# Nanobody edits against a FeoA-like domain protein

The target was the ferrous iron transporter FeoA-like domain-containing protein from a Candidatus Aminicenantes bacterium.

Target sequence: MVTIDLVDAPANTELEVLEINAGKTAKKRLISMGIHTGDKLIKYEGASWGPVLVKNITLNSTKIAIGRGLALRIWVGYAAKENS

Starting nanobody, numbered sequentially along the chain: QVQLVESGGGLVQAGGSLRLSCTASGYFSSILVLAWYRQAPGKERELVAAINRRGNTLYADSVKGRFTISRDNTKNTVSLQMDSLKPEDTAVYYCNALIPDRETGEEILFWGQGTQVTVSS

In silico complex, binder last:
Amino acid sequence: MVTIDLVDAPANTELEVLEINAGKTAKKRLISMGIHTGDKLIKYEGASWGPVLVKNITLNSTKIAIGRGLALRIWVGYAAKENS
Amino acid sequence: QVQLVESGGGLVQAGGSLRLSCTASGYFSSILVLAWYRQAPGKERELVAAINRRGNTLYADSVKGRFTISRDNTKNTVSLQMDSLKPEDTAVYYCNALIPDRETGEEILFWGQGTQVTVSS
């Protein structure tokens, strides 16, 4: 299990929301957009500087756009190749 | 090609403090996440703390308020300040780095060899 922020998470990979490390207002906004701890997301490919685009697989949502500042505070997990 | 070298472990009395340090070296362009995991005897390895490139952090509930993770991007070093240590914090602590492969961009986990932390009652 790899732990990373949503900005640097890989596209086209199933991601689990582990924690949203943001203030109450930002958390409430994410919840209203359909992003909850424990949800499964898939990230679309996108530009390195634009909003992060996701689909909530758990809720079968439409495309959700998350600003990069907020996405940096969303921690997700996924299975990755390990090397040591 | 990438090496993580940990230091700072040891034996400490309950209520004491330790500071772990880990330096990444080798051939890489960036480190996306630096983290500390721990494994106690008979238990699975668990995340303790993580910090991303912008300084945003994640902590296990069991260590919130007691442990502080920090990183120095100029030295590729991550530290874990552990205060108010308890016997249940006894474990081998592993440094961990998530690094994109320079050619493919594939994100790969690298692990340190671990450092023992023992908290006596």

All structures and outcomes described here were predicted by a structural model and, however plausible, were not verified by experiment.

Step 1. The binder received asparagine in place of Arg53 in CDR2 and valine in place of Glu106 in CDR3. Arg53 had formed a salt bridge with target Asp8, and Glu106 had rested against target Lys81. With these edits, the predicted affinity of the binder for the target fell, and the starting design remained the parent sequence. Asn53 only grazed Asp8, and Val106 made no lasting contact. Losing the charge pair was a likely cause, although the edits were not tested separately.

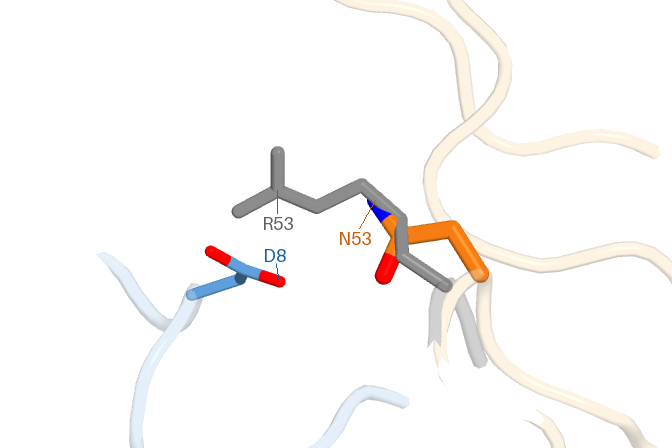
Asparagine in place of Arg53 near target Asp8, with the old side chain gray, the new one orange and the target residue blue. Here and below, any dashes link polar atoms that lie close in one sampled model; some don't hold up in repeat predictions, and the text doesn't count them.

Step 2. Alanine went in place of Thr57, a CDR2 residue whose backbone had hydrogen-bonded to target Asn21 and Trp75. In this model, the edit appeared to leave the binder no better or worse at binding, and it was not kept. Ala57 held only the bond to Asn21, while binder Asn56 gained contacts with target Asn21 and Arg73, which may have compensated.

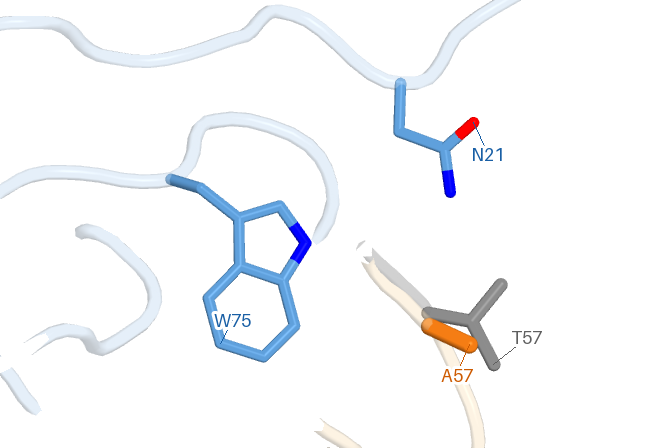
Alanine in place of Thr57, with target Asn21 and Trp75.

Step 3. Glutamate went in place of Leu58 in CDR2, and valine in place of Leu98 in CDR3. Leu58 had lain against target Glu19 and Trp75, and Leu98 against target Val2 and Ile4. What the pair did was sharply reduce predicted binding, so both were dropped. Glu58 brought a negative charge close to Glu19, and the shorter Val98 no longer reached Ile4. Charge repulsion, lost hydrophobic packing or both could have been responsible.

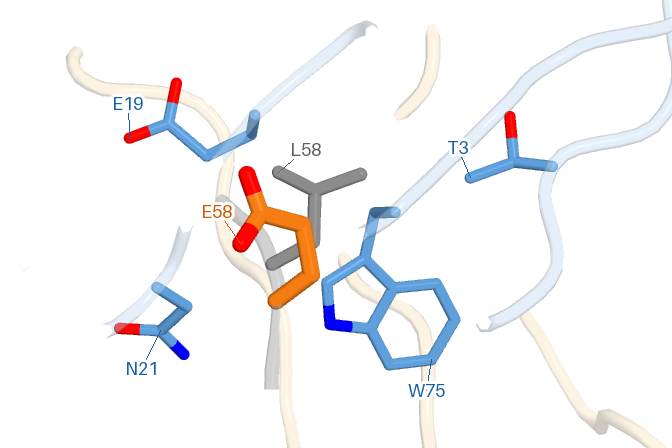
Glutamate in place of Leu58, with target Thr3, Glu19, Asn21 and Trp75.

Step 4. Isoleucine was tried in place of Leu109 in CDR3. The leucine had touched target Val2 and Glu82 and formed backbone-to-backbone hydrogen bonds with target Lys81 and Asn83. With this edit, computed affinity stayed about where it was, and the parent sequence stood. Ile109 touched target Val2 and Ala80 but lacked the backbone bonds, suggesting that these were dispensable or offset by new packing.

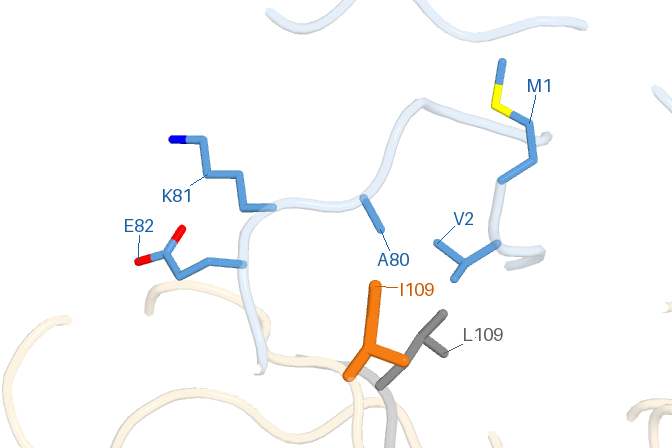
Isoleucine in place of Leu109, with target Val2, Ala80, Lys81 and Glu82.

Step 5. The binder received histidine in place of Asn52 in CDR2 and glutamine in place of Glu107 in CDR3. Asn52 had hydrogen-bonded to target Asp5 and the backbone of target Leu72 while touching target Trp75, and Glu107 had bonded to target Tyr78. In this model, the pair appeared to leave the binder worse at binding, and neither was kept. His52 bonded to target Asp5 and Asp8 but not Leu72, while Gln107 kept Tyr78 and added the Asp8 backbone. The larger histidine may have disturbed a close polar fit, though its effect was not isolated.

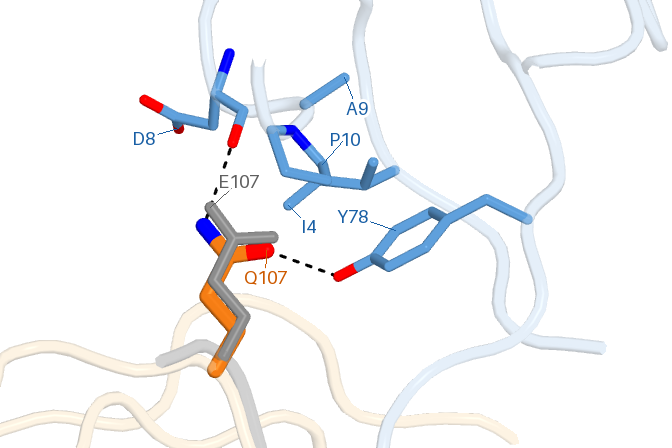
Glutamine in place of Glu107, with target Asp8, Pro10 and Tyr78.

Step 6. In CDR1, tyrosine went in place of Leu32 and alanine in place of Val33. Leu32 had contacted target Ile4 and Asp8, and Val33 target Ile4 and Trp75. What these edits did, basically, was leave predicted binding as it was, and they were set aside. Tyr32 kept only Asp8, and Ala33 hardly reached the target. New hydrogen bonds from binder Tyr37 to target Met1 and Thr3 may have balanced the lost packing.

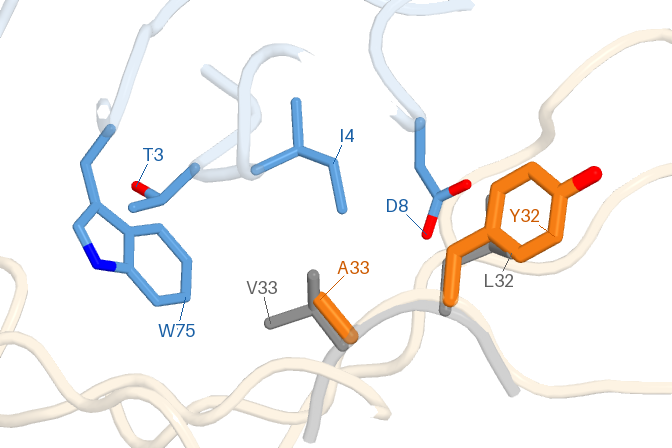
Tyrosine in place of Leu32 and alanine in place of Val33, with target Thr3, Ile4, Asp8 and Trp75.

Step 7. Serine was tried in place of Leu109, the CDR3 residue that had touched target Val2 and Glu82 and paired with the backbone of target Lys81 and Asn83. With this edit, predicted affinity rose, and the variant became the parent sequence. Ser109 gave up Val2 but kept the other contacts, and binder framework residues Tyr37 and Leu47 engaged target Thr3. A small polar side chain may have let the surfaces settle together better than leucine or isoleucine did.

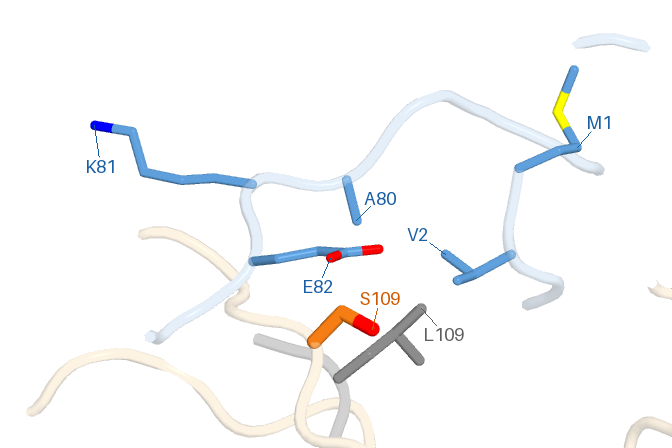
Serine in place of Leu109, with target Val2, Lys81 and Glu82.

Step 8. Proline went in place of Asn52 in CDR2, which had bonded to target Asp5 and Leu72 and touched target Trp75. In this model, the binder appeared worse at binding, and the edit was discarded. Pro52 retained only the contact with Trp75. Its side chain could not donate hydrogen bonds, which probably explained the loss; histidine had also missed the Leu72 backbone.

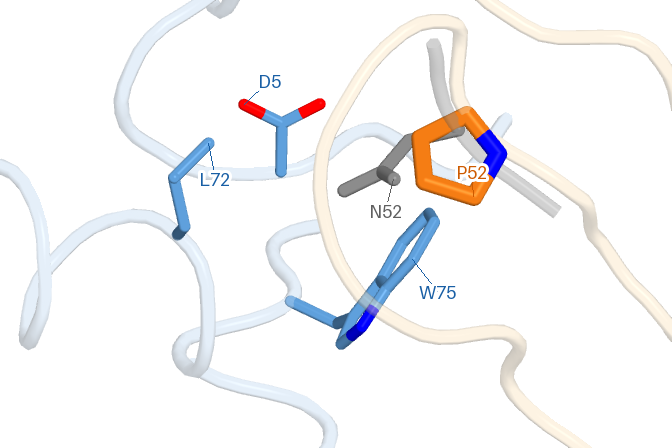
Proline in place of Asn52, with target Asp5, Leu72 and Trp75.

Step 9. Valine went in place of Thr57 in CDR2, whose backbone bonded to target Asn21 in the parent sequence. What this did was leave modelled binding essentially unchanged, so threonine stayed. Val57 made the same bond. Together with the alanine result, this suggested that the position worked mainly through its backbone.

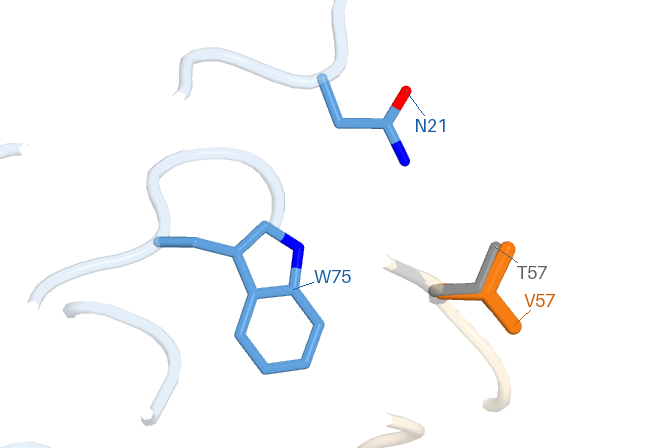
Valine in place of Thr57, with target Asn21 and Trp75.

Step 10. The binder received arginine in place of Leu98, the CDR3 residue that had covered target Val2 and Ile4. With this edit, computed affinity fell, and leucine was retained. Arg98 kept Val2 and hydrogen-bonded to target Tyr78 but, like valine earlier, lost Ile4. A new polar bond apparently could not make up for poorer coverage of this hydrophobic patch.

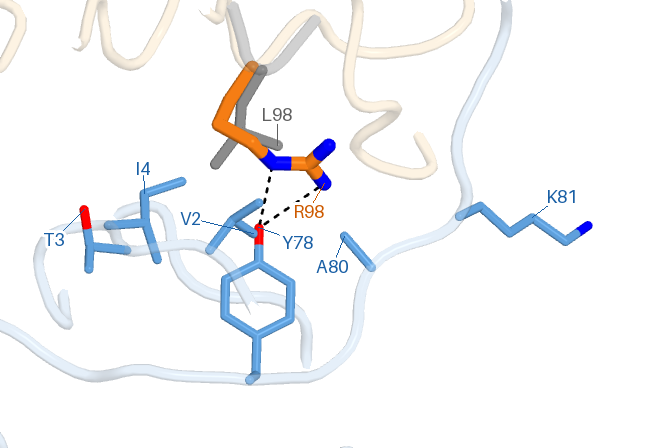
Arginine in place of Leu98, with target Val2, Ile4 and Tyr78.

Step 11. Leucine was tried in place of Ile51 in CDR2, which had only brushed target Trp75. In this model, the binder appeared no better or worse at binding, and the parent sequence stood. Leu51 made equally little contact, so this conservative exchange probably changed little at the interface.

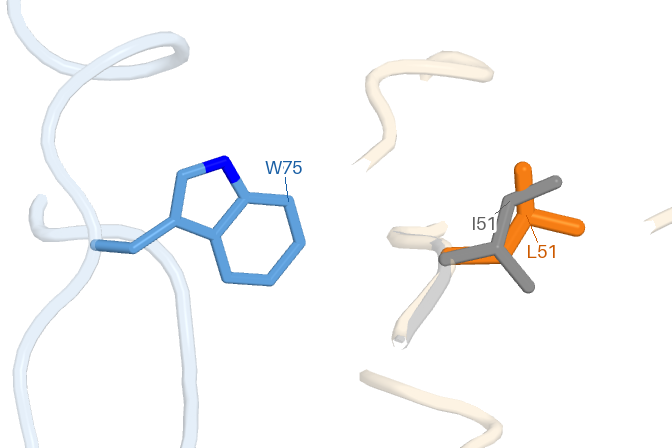
Leucine in place of Ile51, with target Trp75.

Step 12. Valine went in place of Leu32 in CDR1, which had rested against target Ile4 and Asp8. What this edit did was greatly reduce predicted binding, and it was rejected. Val32 lost Ile4, and binder Glu107 lost its bond to target Tyr78. Tyrosine at position 32 had also lost Ile4, without a net penalty in its paired edit, so that contact alone did not explain the drop. The position may have needed more bulk than valine offered.

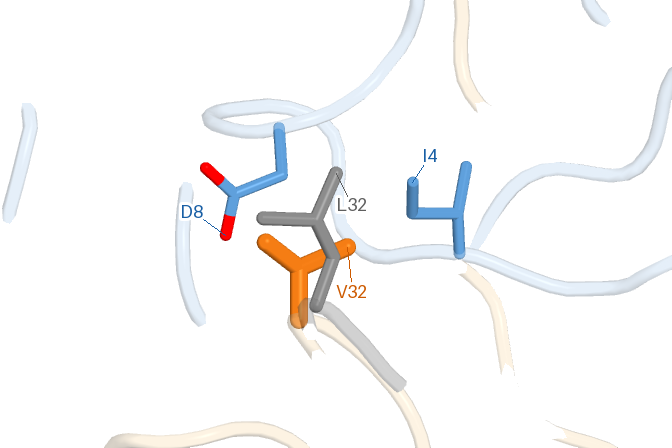
Valine in place of Leu32, with target Ile4 and Asp8.

Step 13. Histidine went in place of Glu107, the CDR3 residue that had hydrogen-bonded to target Tyr78. With this edit, predicted affinity stayed roughly level, and it was not carried forward. His107 preserved the bond and touched target Pro10, suggesting that a negative charge was not needed here.

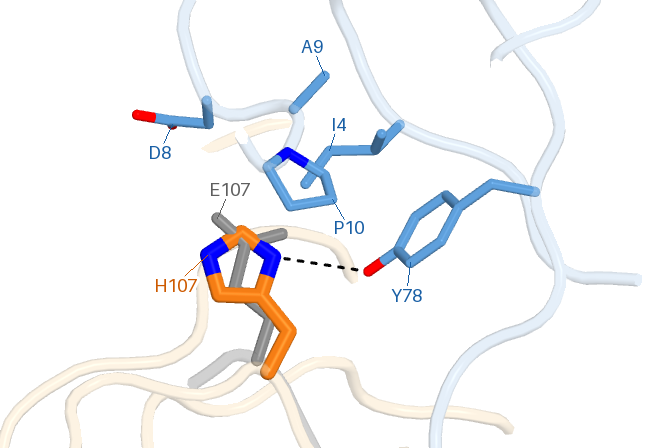
Histidine in place of Glu107, with target Pro10 and Tyr78.

Step 14. The binder received isoleucine in place of Asn56 in CDR2, which had made only glancing contact with target Leu72, Arg73 and Trp75. In this model, the edit appeared to leave the binder better at binding, and it joined the parent sequence. Ile56 lay against target Asn21, Leu72 and Arg73. Its branched, nonpolar side chain probably filled a loosely occupied space beside the target helix.

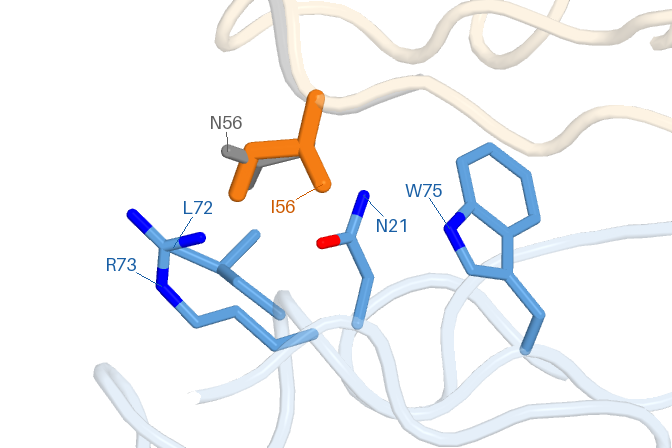
Isoleucine in place of Asn56, with target Asn21, Leu72, Arg73 and Trp75.

Step 15. In CDR3, proline went in place of Glu107 and threonine in place of Ile108. Glu107 had touched target Pro10 and bonded to target Tyr78, while Ile108 had lain along target Lys81, Glu82 and Asn83. What the pair did was boost predicted binding, and both entered the parent sequence. Pro107 settled against target Ile4, Thr108 had no stable contact, and binder Tyr37 lost its bonds to target Thr3. Proline may have stiffened the loop while covering Ile4, but neither edit could be credited alone.

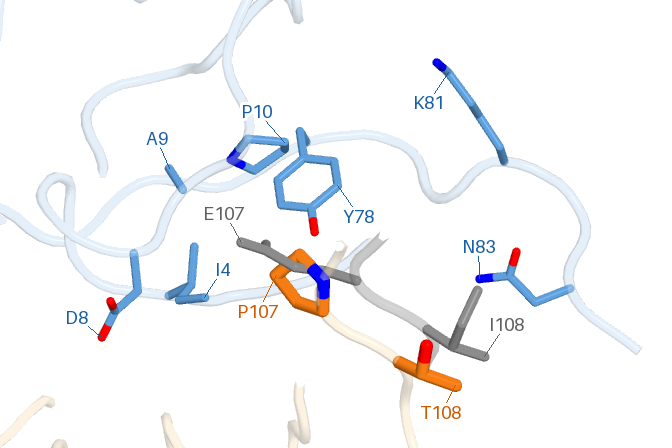
Proline in place of Glu107 and threonine in place of Ile108, with target Ile4, Pro10, Tyr78, Lys81 and Asn83.

Step 16. Leucine was tried in place of Ile56 in CDR2, which by then touched target Asn21 and Arg73. With this edit, modelled affinity fell, so isoleucine stayed. Leu56 traded Asn21 for target Leu72, and binder Asn52 lost its bond to the Leu72 backbone. Since the two side chains were similarly hydrophobic, shape was the likely difference.

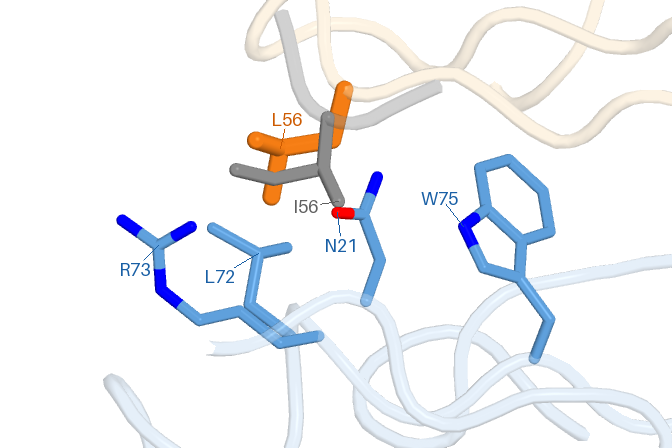
Leucine in place of Ile56, with target Asn21, Leu72, Arg73 and Trp75.

Step 17. Phenylalanine went in place of Leu58, the CDR2 residue lying against target Glu19 and Trp75. In this model, the binder appeared to bind about as well as before, and the edit was not kept. Phe58 held both contacts and added target Leu18. The site seemed to accept a larger nonpolar group without rewarding it.

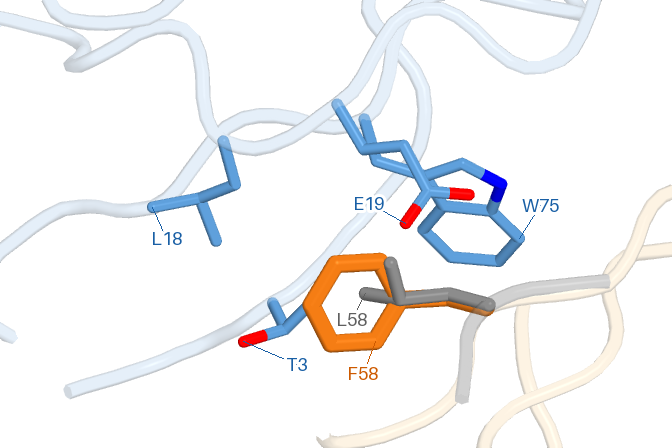
Phenylalanine in place of Leu58, with target Leu18, Glu19 and Trp75.

The best design carried isoleucine in place of Asn56, proline in place of Glu107, threonine in place of Ile108 and serine in place of Leu109. It was predicted to bind far better than the starting nanobody, and its interface was modelled with confidence.

Final sequence: QVQLVESGGGLVQAGGSLRLSCTASGYFSSILVLAWYRQAPGKERELVAAINRRGITLYADSVKGRFTISRDNTKNTVSLQMDSLKPEDTAVYYCNALIPDRETGEPTSFWGQGTQVTVSS

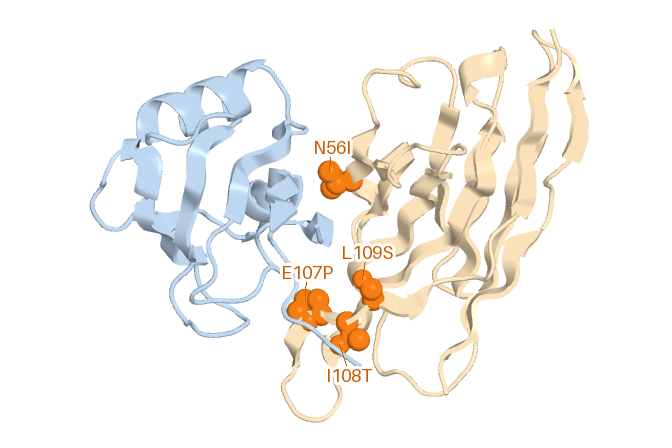
The whole final complex, with the target pale blue, the binder pale orange and the side chains that differ from the start as orange spheres.

Overall, the predictions favored nonpolar coverage of the target's strand residues Val2, Ile4 and Trp75, supplied by binder Leu32, Val33, Ala50, Leu58, Leu98 and Pro107. Around this patch, they favored binder Asn52 for its bonds to target Asp5 and Leu72, and isoleucine over asparagine or leucine at binder position 56. Binder Arg53 and Lys64 paired with target Asp8 and Glu19, though Arg53 was never edited alone and Lys64 was untested. Binder position 57 contributed mainly backbone bonding and tolerated other small side chains.

In CDR3, the predictions favored Pro107 and Thr108 together, followed by a small serine, even though neither Thr108 nor Ser109 was among the final contacts. They argued against valine at binder position 32, proline at 52 and arginine at 98 and, less certainly because the edit was paired, against a negative charge at 58 facing target Glu19.